Interviewer: The target is a putative transcriptional regulator from Sphingomonadales.

Target sequence: MEMMGGWDDAFGPKGPFGPGGPFGPGGPFGKRGGGRRRRMFASGELRLALLKLLGDEPRHGYELIKAIEELTGGSYAPSPGTVYPTLSLLEDEGAIEPAKGDETRKAYEVSAAGREELAERGEEVEALMERLAGHGEHRRAYATPEMFRAVGNLATVLKNRARSGKLNEDTVREIVDLVDDLAKKIERL

Starting binder sequence: SKMKRFLEKIRDQLREAEDKEDLRERIKISVEIIREMLRNPGGKSSEDKAHLLIFLIANEVIILMLKNGISDEDIELFFEFIDEQIEDAD

The two are predicted to dock like this:
């Protein structure tokens, strides 16, 4: 990030909206229709979730759809049009195989190679499964309007200090540090 | 004002996000930009600094809410708050 002094620099060619800036032409967000890195799940996360669920027990594709829906508290259910091609990919890669003893060949189980991948990526898998479970209602409690009311109260205080001339450079720096500390504390809740 | 136009351009970039993860990445960049503006405050009034701080705080709040899973309604509350703060910037 280039140093930004006054407003002319912020709107100038080296600012965030200029050529090569993060929001300018040639930046990661300046291209139309490109640069998407993630949807609700990052690329490959559905594949990893399916692999983990099959590592827990052999399942049919429809059981995997239900398992993900239940894991997310009902907030997300992948479509058969997404799940079955992903299962085909996992099978082609050798990570899953038809479940033994399944005469219909509709259920899958994890292979030795798939179990090795789950072990090698254990921390990534655990973080993914926790994030999916965290989409439940318990983490979306009624605190959201209260949080913006609290931010609004801070906004009033900051505007009043600005009007009285008590928002100098040192005070701004201290407030930024307080916001950074608060964010770190909240991250650990 | 110049501060108002700046915040409007940031808000527009956030509204162009295609999904929640894209929004999160855009907000992280916005936070970095606002922090640099606050570290180098030349040519900014005390009111400019107050509005930049308010925007910084709101962006930090929404990042935390995105981490914990929020609804589209919660995201709209964020944008309604941002829009109100920009309108108050004279």
């Amino acid at each position: 990030m280039e140093m930004m002094g006054g407003w002319d620099d912020a709107f100038g060619p080296k600012g965030p909206f200029g050529p090569g800036g993060p929001f300018g032409p040639g930046g990661p967000f300046g291209k139309r229709g490109g640069g998407r890195r993630r949807r609700m799940f990052a690329s490959g996360e559905l594949r990893l979730a399916l692999l983990k669920l099959l590592g827990d027990e052999p399942r049919h594709g429809y059981e995997l759809i239900k398992a993900i829906e239940e894991l997310t508290g009902g907030s997300y259910a992948p479509s058969p049009g997404t799940v079955y091609p992903t299962l085909s990919l996992l099978e082609d890669e050798g990570a899953i195989e038809p479940a033994k003893g399944d005469e219909t060949r509709k259920a899958y189980e994890v292979s030795a190679a798939g179990r090795e991948e789950l072990a090698e990526r254990g921390e990534e898998v655990e973080a993914l499964m926790e994030r999916l479970a965290g989409h439940g209602e318990h983490r979306r409690a009624y605190a959201t309007p209260e949080m913006f009311r609290a931010v609004g109260n801070l906004a009033t205080v900051l505007k009043n200090r600005a009007r009285s001339g008590k928002l100098n450079e040192d005070t701004v720096r201290e407030i930024v540090d307080l916001v950074d500390d608060l964010a770190k504390k909240i991250e650990r809740l | 004002s110049k501060m108002k136009r700046f915040l409007e351009k940031i808000r527009d970039q956030l509204r162009e996000a295609e999904d929640k993860e894209d929004l999160r990445e855009r907000i992280k960049i916005s936070v970095e930009i606002i922090r640099e503006m606050l570290r180098n405050p030349g040519g900014k009034s005390s009111e400019d600094k107050a509005h930049l701080l308010i925007f910084l705080i709101a962006n930090e709040v929404i990042i935390l809410m995105l981490k914990n899973g929020i609804s589209d309604e919660d995201i709209e509350l964020f944008f309604e708050f941002i829009d109100e703060q920009i309108e108050d910037a004279d």

Designer: All structures and binding outcomes here are computed predictions, not measurements.

Interviewer: What does M37L do to the binder?

Designer: Met37, in helix 2, rests against the target's Trp7 and Ala10. With leucine, predicted affinity is essentially unchanged, so the parent sequence stays. Leu37 only grazes those residues, suggesting that close packing here is dispensable.

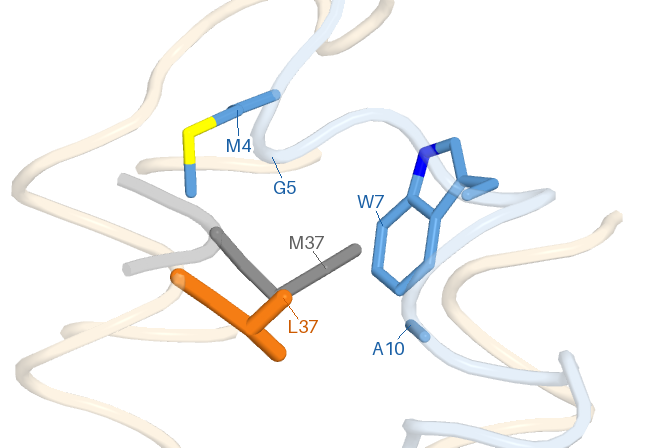
M37L is shown near target Trp7 and Ala10, with the old side chain gray, the new one orange and target residues blue. Dashes in these pictures mark polar contacts in a single prediction; some don't hold up in repeat predictions, and the text doesn't count them.

Interviewer: What about I29V?

Designer: Ile29, also in helix 2, lies against target Pro22, Phe23 and Phe29. Predicted affinity holds steady, and the mutation is not kept. Valine reaches the same loop residues, which may be why losing a methyl group matters little.

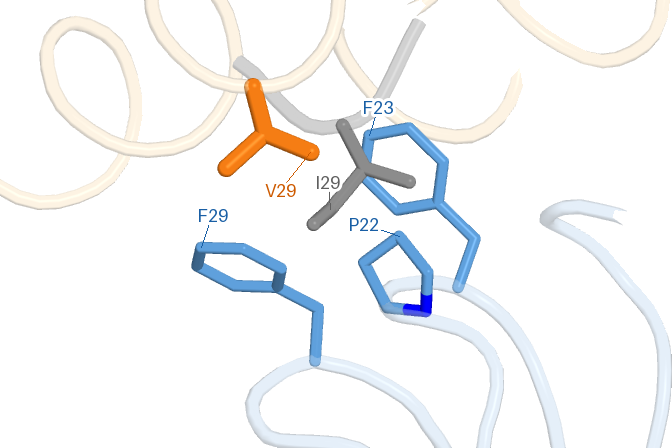
I29V is shown with target Pro22, Phe23 and Phe29.

Interviewer: And D19S, L52M and S71I together?

Designer: The binder's loop residues Asp19 and Ser71 have no steady target contact, while Leu52 in helix 3 meets target Trp7. The complex is predicted to be about as stable as before, so the parent sequence stands. Met52 still meets Trp7, Ser19 remains free, and Ile71 only brushes target Arg139.

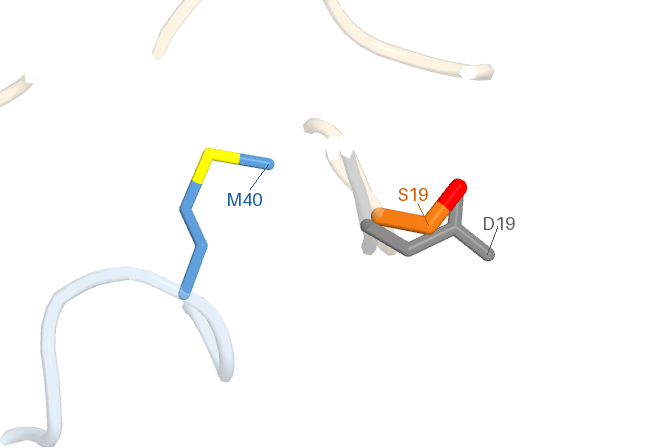
D19S is shown near target Met40, with the old binder laid onto the new pose.

Interviewer: How does the variant with E25A, M37K and M65A fare?

Designer: Glu25 touches target Phe29, Met37 touches target Trp7 and Ala10, and Met65 in helix 3 covers target Thr144, Met147 and Phe148. Predicted affinity hardly moves, and none is kept. In a shifted pose, Ala25 meets target Phe23, Lys37 hydrogen-bonds to the backbone of target Gly6, and Ala65 makes only glancing contact. Gains and losses may cancel.

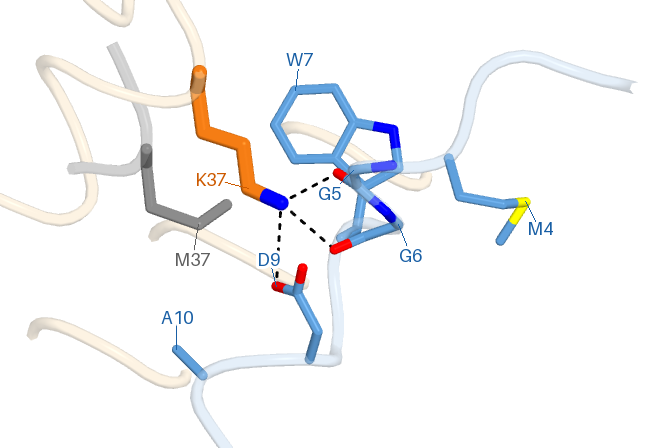
M37K is shown with target Gly6, Trp7 and Ala10.

Interviewer: What happens with S46Q?

Designer: Ser46, in helix 3, touches target Ala162. Predicted affinity increases, and this variant becomes the parent sequence. Gln46 keeps that contact, extends to target Gly165 and Leu167, and hydrogen-bonds to the backbone of target Lys166 and Leu167. Its longer side chain probably brings an amide to loop backbone groups that serine cannot reach.

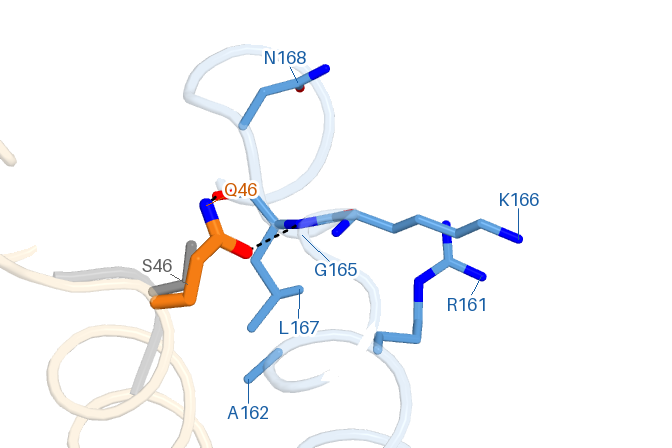
S46Q is shown with target Ala162, Gly165, Lys166 and Leu167, with the old binder laid onto the new pose.

Interviewer: What about I10V, I54A and E80V?

Designer: Ile10 in helix 1 contacts target Phe17 and Phe23, and Ile54 in helix 3 contacts target Ala155, Leu158 and Lys159. Glu80 in helix 4 hydrogen-bonds to target Tyr76, Thr82 and the Ser79 backbone. Predicted affinity decreases sharply, and the variant is dropped. No reliable pose emerges. Lost hydrophobic bulk or lost hydrogen bonds could be responsible, but their effects cannot be separated.

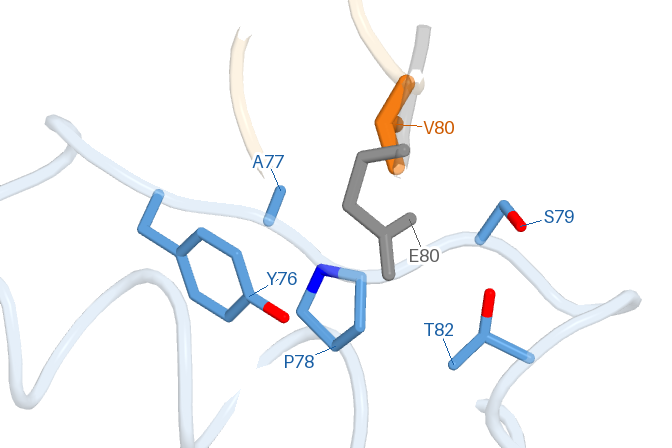
E80V is shown with target Tyr76, Ser79 and Thr82, with the variant laid onto the earlier pose.

Interviewer: And D22E?

Designer: Asp22, in helix 2, just grazes target Phe29. Predicted affinity is about the same, so aspartate stays. Glu22 does settle against Phe29 and form a salt bridge with target Arg32, but these added contacts bring no evident benefit.

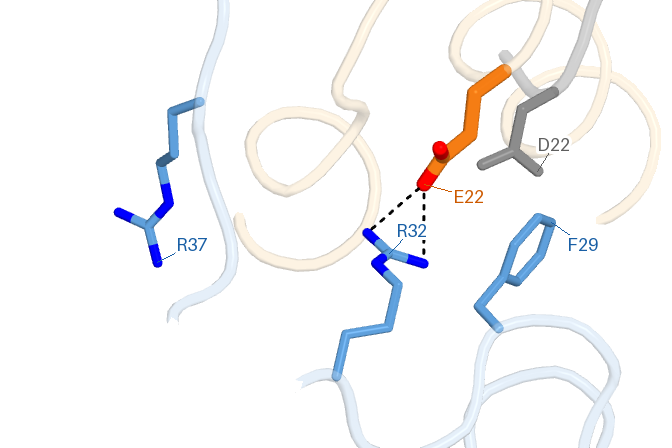
D22E is shown with target Phe29, Arg32 and Arg37.

Interviewer: What do F6V and A50G do together?

Designer: Phe6, in helix 1, sits among target Trp7, Ala10, Phe11 and Phe17, and Ala50 in helix 3 touches target Leu158. The pair is predicted to destabilize the complex greatly and is discarded. The binder's placement becomes uncertain. Valine may underfill the aromatic cluster, and glycine may loosen the helix, though neither mutation is isolated.

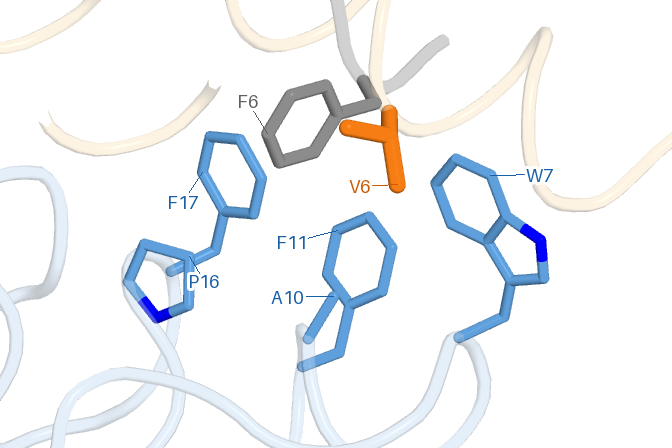
F6V is shown with target Trp7, Ala10, Phe11 and Phe17.

Interviewer: How about M37N, G43M and L52E?

Designer: Met37 lies against target Trp7 and Ala10, while the binder's Gly43 and Leu52 only skim Trp7 in this parent sequence. Predicted affinity decreases, and the mutations are not kept. The pose shifts, Asn37 and Met43 make only faint contacts, and Glu52 has no steady partner. Asparagine and glutamate may suit this largely nonpolar patch poorly.

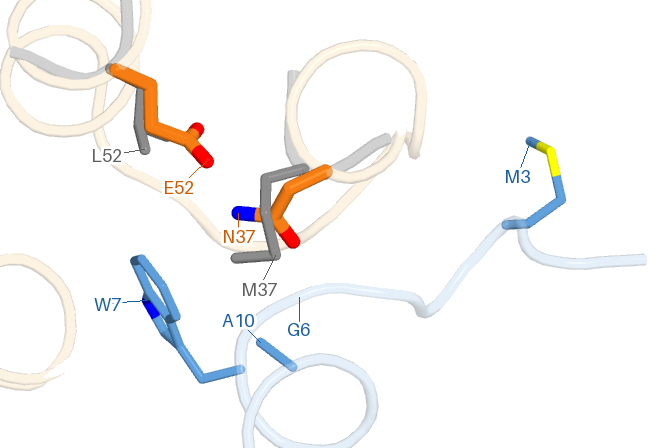
M37N and L52E are shown with target Met3, Gly6, Trp7 and Ala10.

Interviewer: What comes of I62L with E87R?

Designer: Ile62 in helix 3 brushes target Phe148, and Glu87 in helix 4 hydrogen-bonds to the backbone of target Gly81. There is little change in predicted affinity, so the parent sequence remains. Neither new residue keeps a steady target contact, suggesting that the old contacts contribute little.

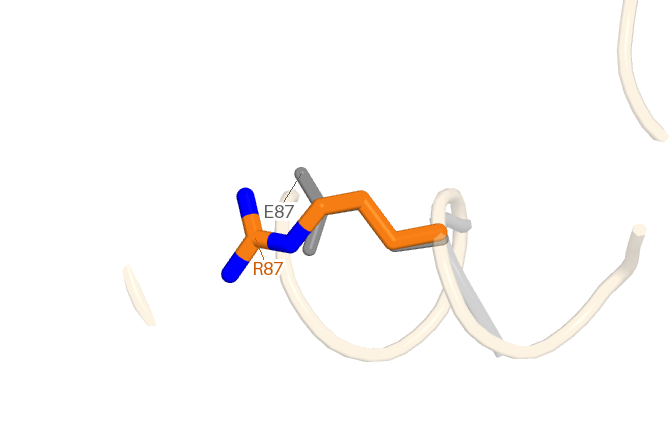
E87R is shown with the old binder laid onto the new pose and no target residue near enough to draw.

Interviewer: And M37K with L77I?

Designer: Met37 contacts target Trp7 and Ala10, and Leu77 in helix 4 contacts target Tyr76 and Phe148. This pair is predicted to stabilize the complex, and both mutations carry forward. In a shifted pose, Lys37 touches Ala10, and Ile77 fits against target Thr144, Pro145 and Phe148. Isoleucine's shape may suit that surface better. However, M37K's earlier, neutral showing also involves other mutations, so neither gets sole credit.

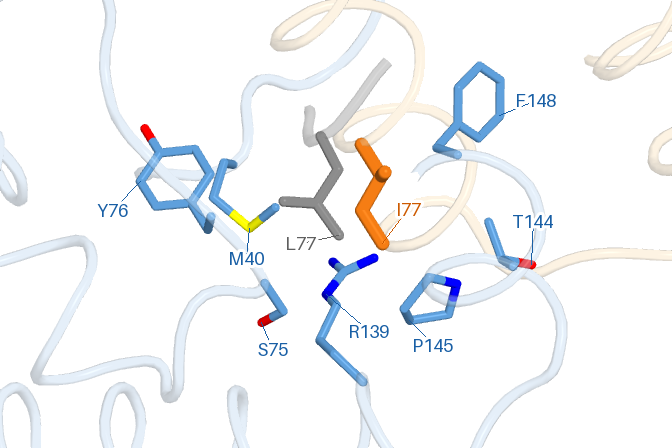
L77I is shown with target Tyr76, Thr144, Pro145 and Phe148.

Interviewer: What does L56V do?

Designer: Leu56, in helix 3, rests on target Val176 and Val179. Predicted affinity decreases steeply, so leucine stays. Val56 scarcely reaches Val179 and loses Val176. It is probably too short to span the gap, and valine is also less favorable in a helix.

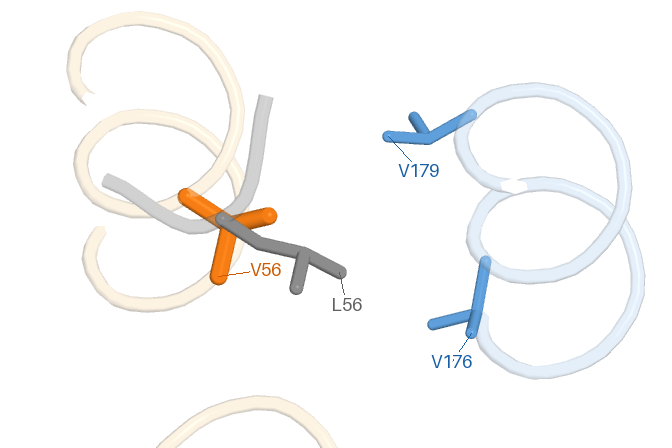
L56V is shown with target Val176 and Val179.

Interviewer: What about E18A, L53E and F81I?

Designer: Glu18, in a loop, grazes target Arg37. Leu53 in helix 3 nestles among target Leu158, Val172 and Ile175, and Phe81 in helix 4 covers target Phe148, Val151 and Gly152. The variant is predicted to destabilize the complex severely and is set aside. It yields no trustworthy pose. Burying a charge at position 53 is a plausible cause, but the other mutations may contribute.

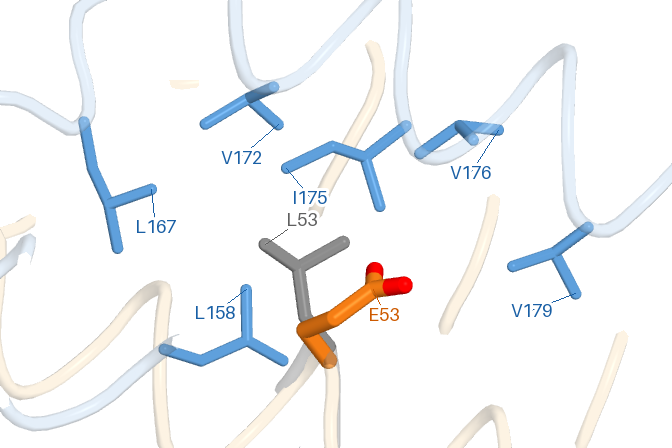
L53E is shown with target Leu158, Val172 and Ile175, with the variant laid onto the earlier pose.

Interviewer: How do K9R, E60R and F78Y fare?

Designer: Lys9 in helix 1 touches target Phe11 and Phe17, and Phe78 in helix 4 touches target Phe148. Glu60 in helix 3 lies on target Val179, near the like charge of target Asp180. Predicted affinity increases, and all three join the parent sequence. The pose shifts, with Arg9 forming a salt bridge to target Asp8, Arg60 forming one to Asp180, and Tyr78 staying on Phe148. Turning repulsion into attraction probably helps, though each mutation's share is unknown.

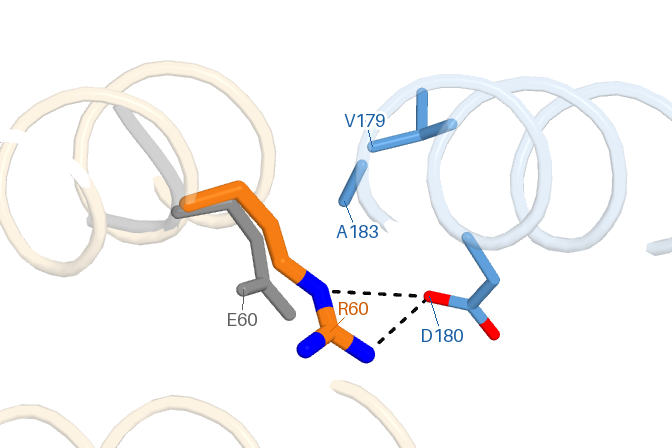
E60R is shown with target Val179, Asp180 and Ala183, with the old binder laid onto the new pose.

Interviewer: And F81I alone?

Designer: Phe81 spans target Phe148, Val151 and Gly152. The decrease in predicted affinity is large, so phenylalanine stays. Ile81 retains only Phe148, and the pose shifts. A broad ring likely fills the space over the glycine as isoleucine cannot. This also cautions against blaming L53E alone for the earlier loss.

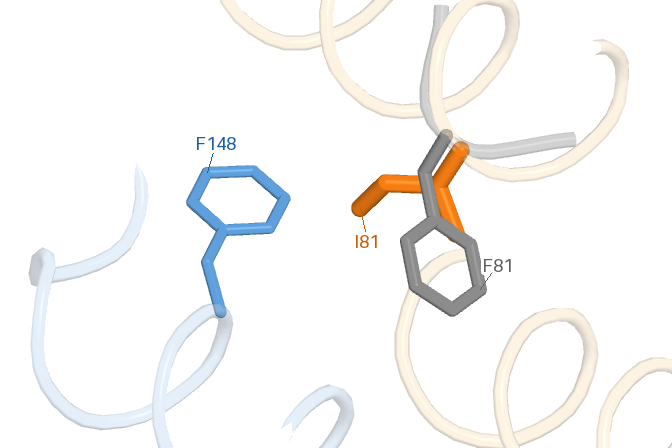
F81I is shown with target Phe148, with the old binder laid onto the new pose.

Interviewer: What happens with H51F?

Designer: His51, in helix 3, lightly touches target Lys159. Predicted affinity stays level, and the parent sequence is retained. Phe51 lies more fully against the lysine, but contact with that flexible side chain seems to add little.

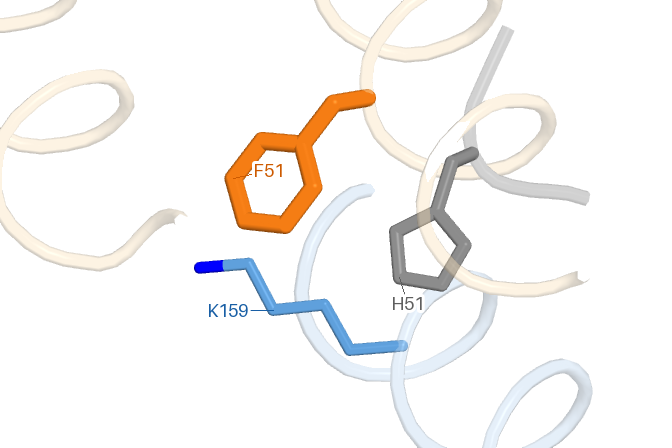
H51F is shown with target Lys159.

Interviewer: What about L56Y?

Designer: In the current parent sequence, Leu56 contacts target Val176. Tyrosine is predicted to stabilize the complex and is kept. It lies across target Val176, Val179 and Asp180, and hydrogen-bonds to Asp180. Taken with L56V, this suggests that the position rewards reach, with the ring covering the valines and the hydroxyl meeting the carboxylate.

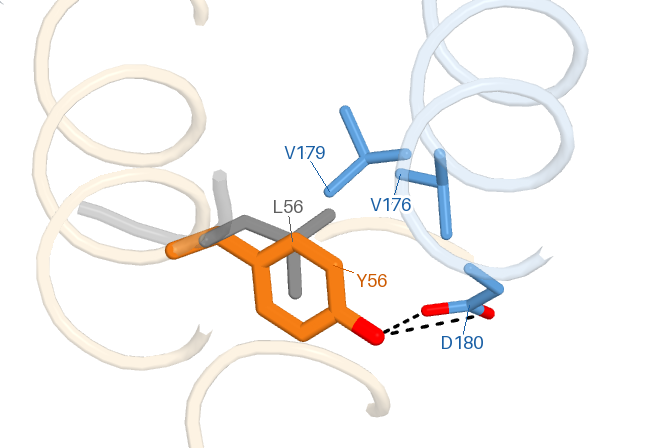
L56Y is shown with target Val176, Val179 and Asp180.

Interviewer: Which design is best overall?

Designer: The one carrying K9R, M37K, S46Q, L56Y, E60R, L77I and F78Y. Its predicted affinity is far above that of the start, and its interface is modelled with confidence.

Final binder sequence: SKMKRFLERIRDQLREAEDKEDLRERIKISVEIIREKLRNPGGKSQEDKAHLLIFYIANRVIILMLKNGISDEDIEIYFEFIDEQIEDAD

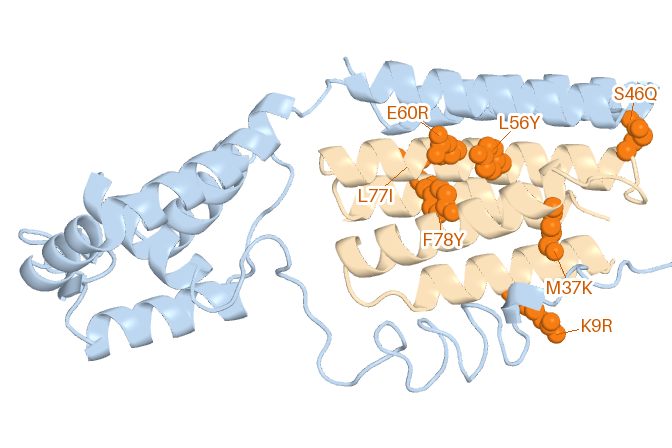
The whole final complex is shown with the target pale blue, the binder pale orange and side chains that differ from the start as orange spheres.

Interviewer: What does this target want from a binder?

Designer: The predictions favor a broad hydrophobic face with well-placed polar partners. On binder helix 3, Leu53, Ile54 and Ile57 cover a surface that includes target Val151, Ala155, Leu158 and Ile175. On helix 4, Ile77, Tyr78 and Phe81 gather around target Phe148, with the clearest case for an aromatic ring at position 81. On helices 1 and 2, Phe6, Ile10 and Ile29 supply nonpolar bulk for target Trp7, Phe11, Phe17 and Phe23.

The best-supported gains are glutamine at binder position 46, reaching the target's loop backbone, and tyrosine at 56, combining packing with a hydrogen bond. Arginines at 9 and 60, facing target Asp8 and Asp180, are favored as part of a group.

The predictions argue against valine at binder position 56 and isoleucine at 81. Less directly, since those mutations come in combinations, they discourage shrinking positions 6, 10, 50 and 54 or placing acidic side chains at 52 and 53. Extra contacts alone, as at 22 and 51, need not increase predicted affinity.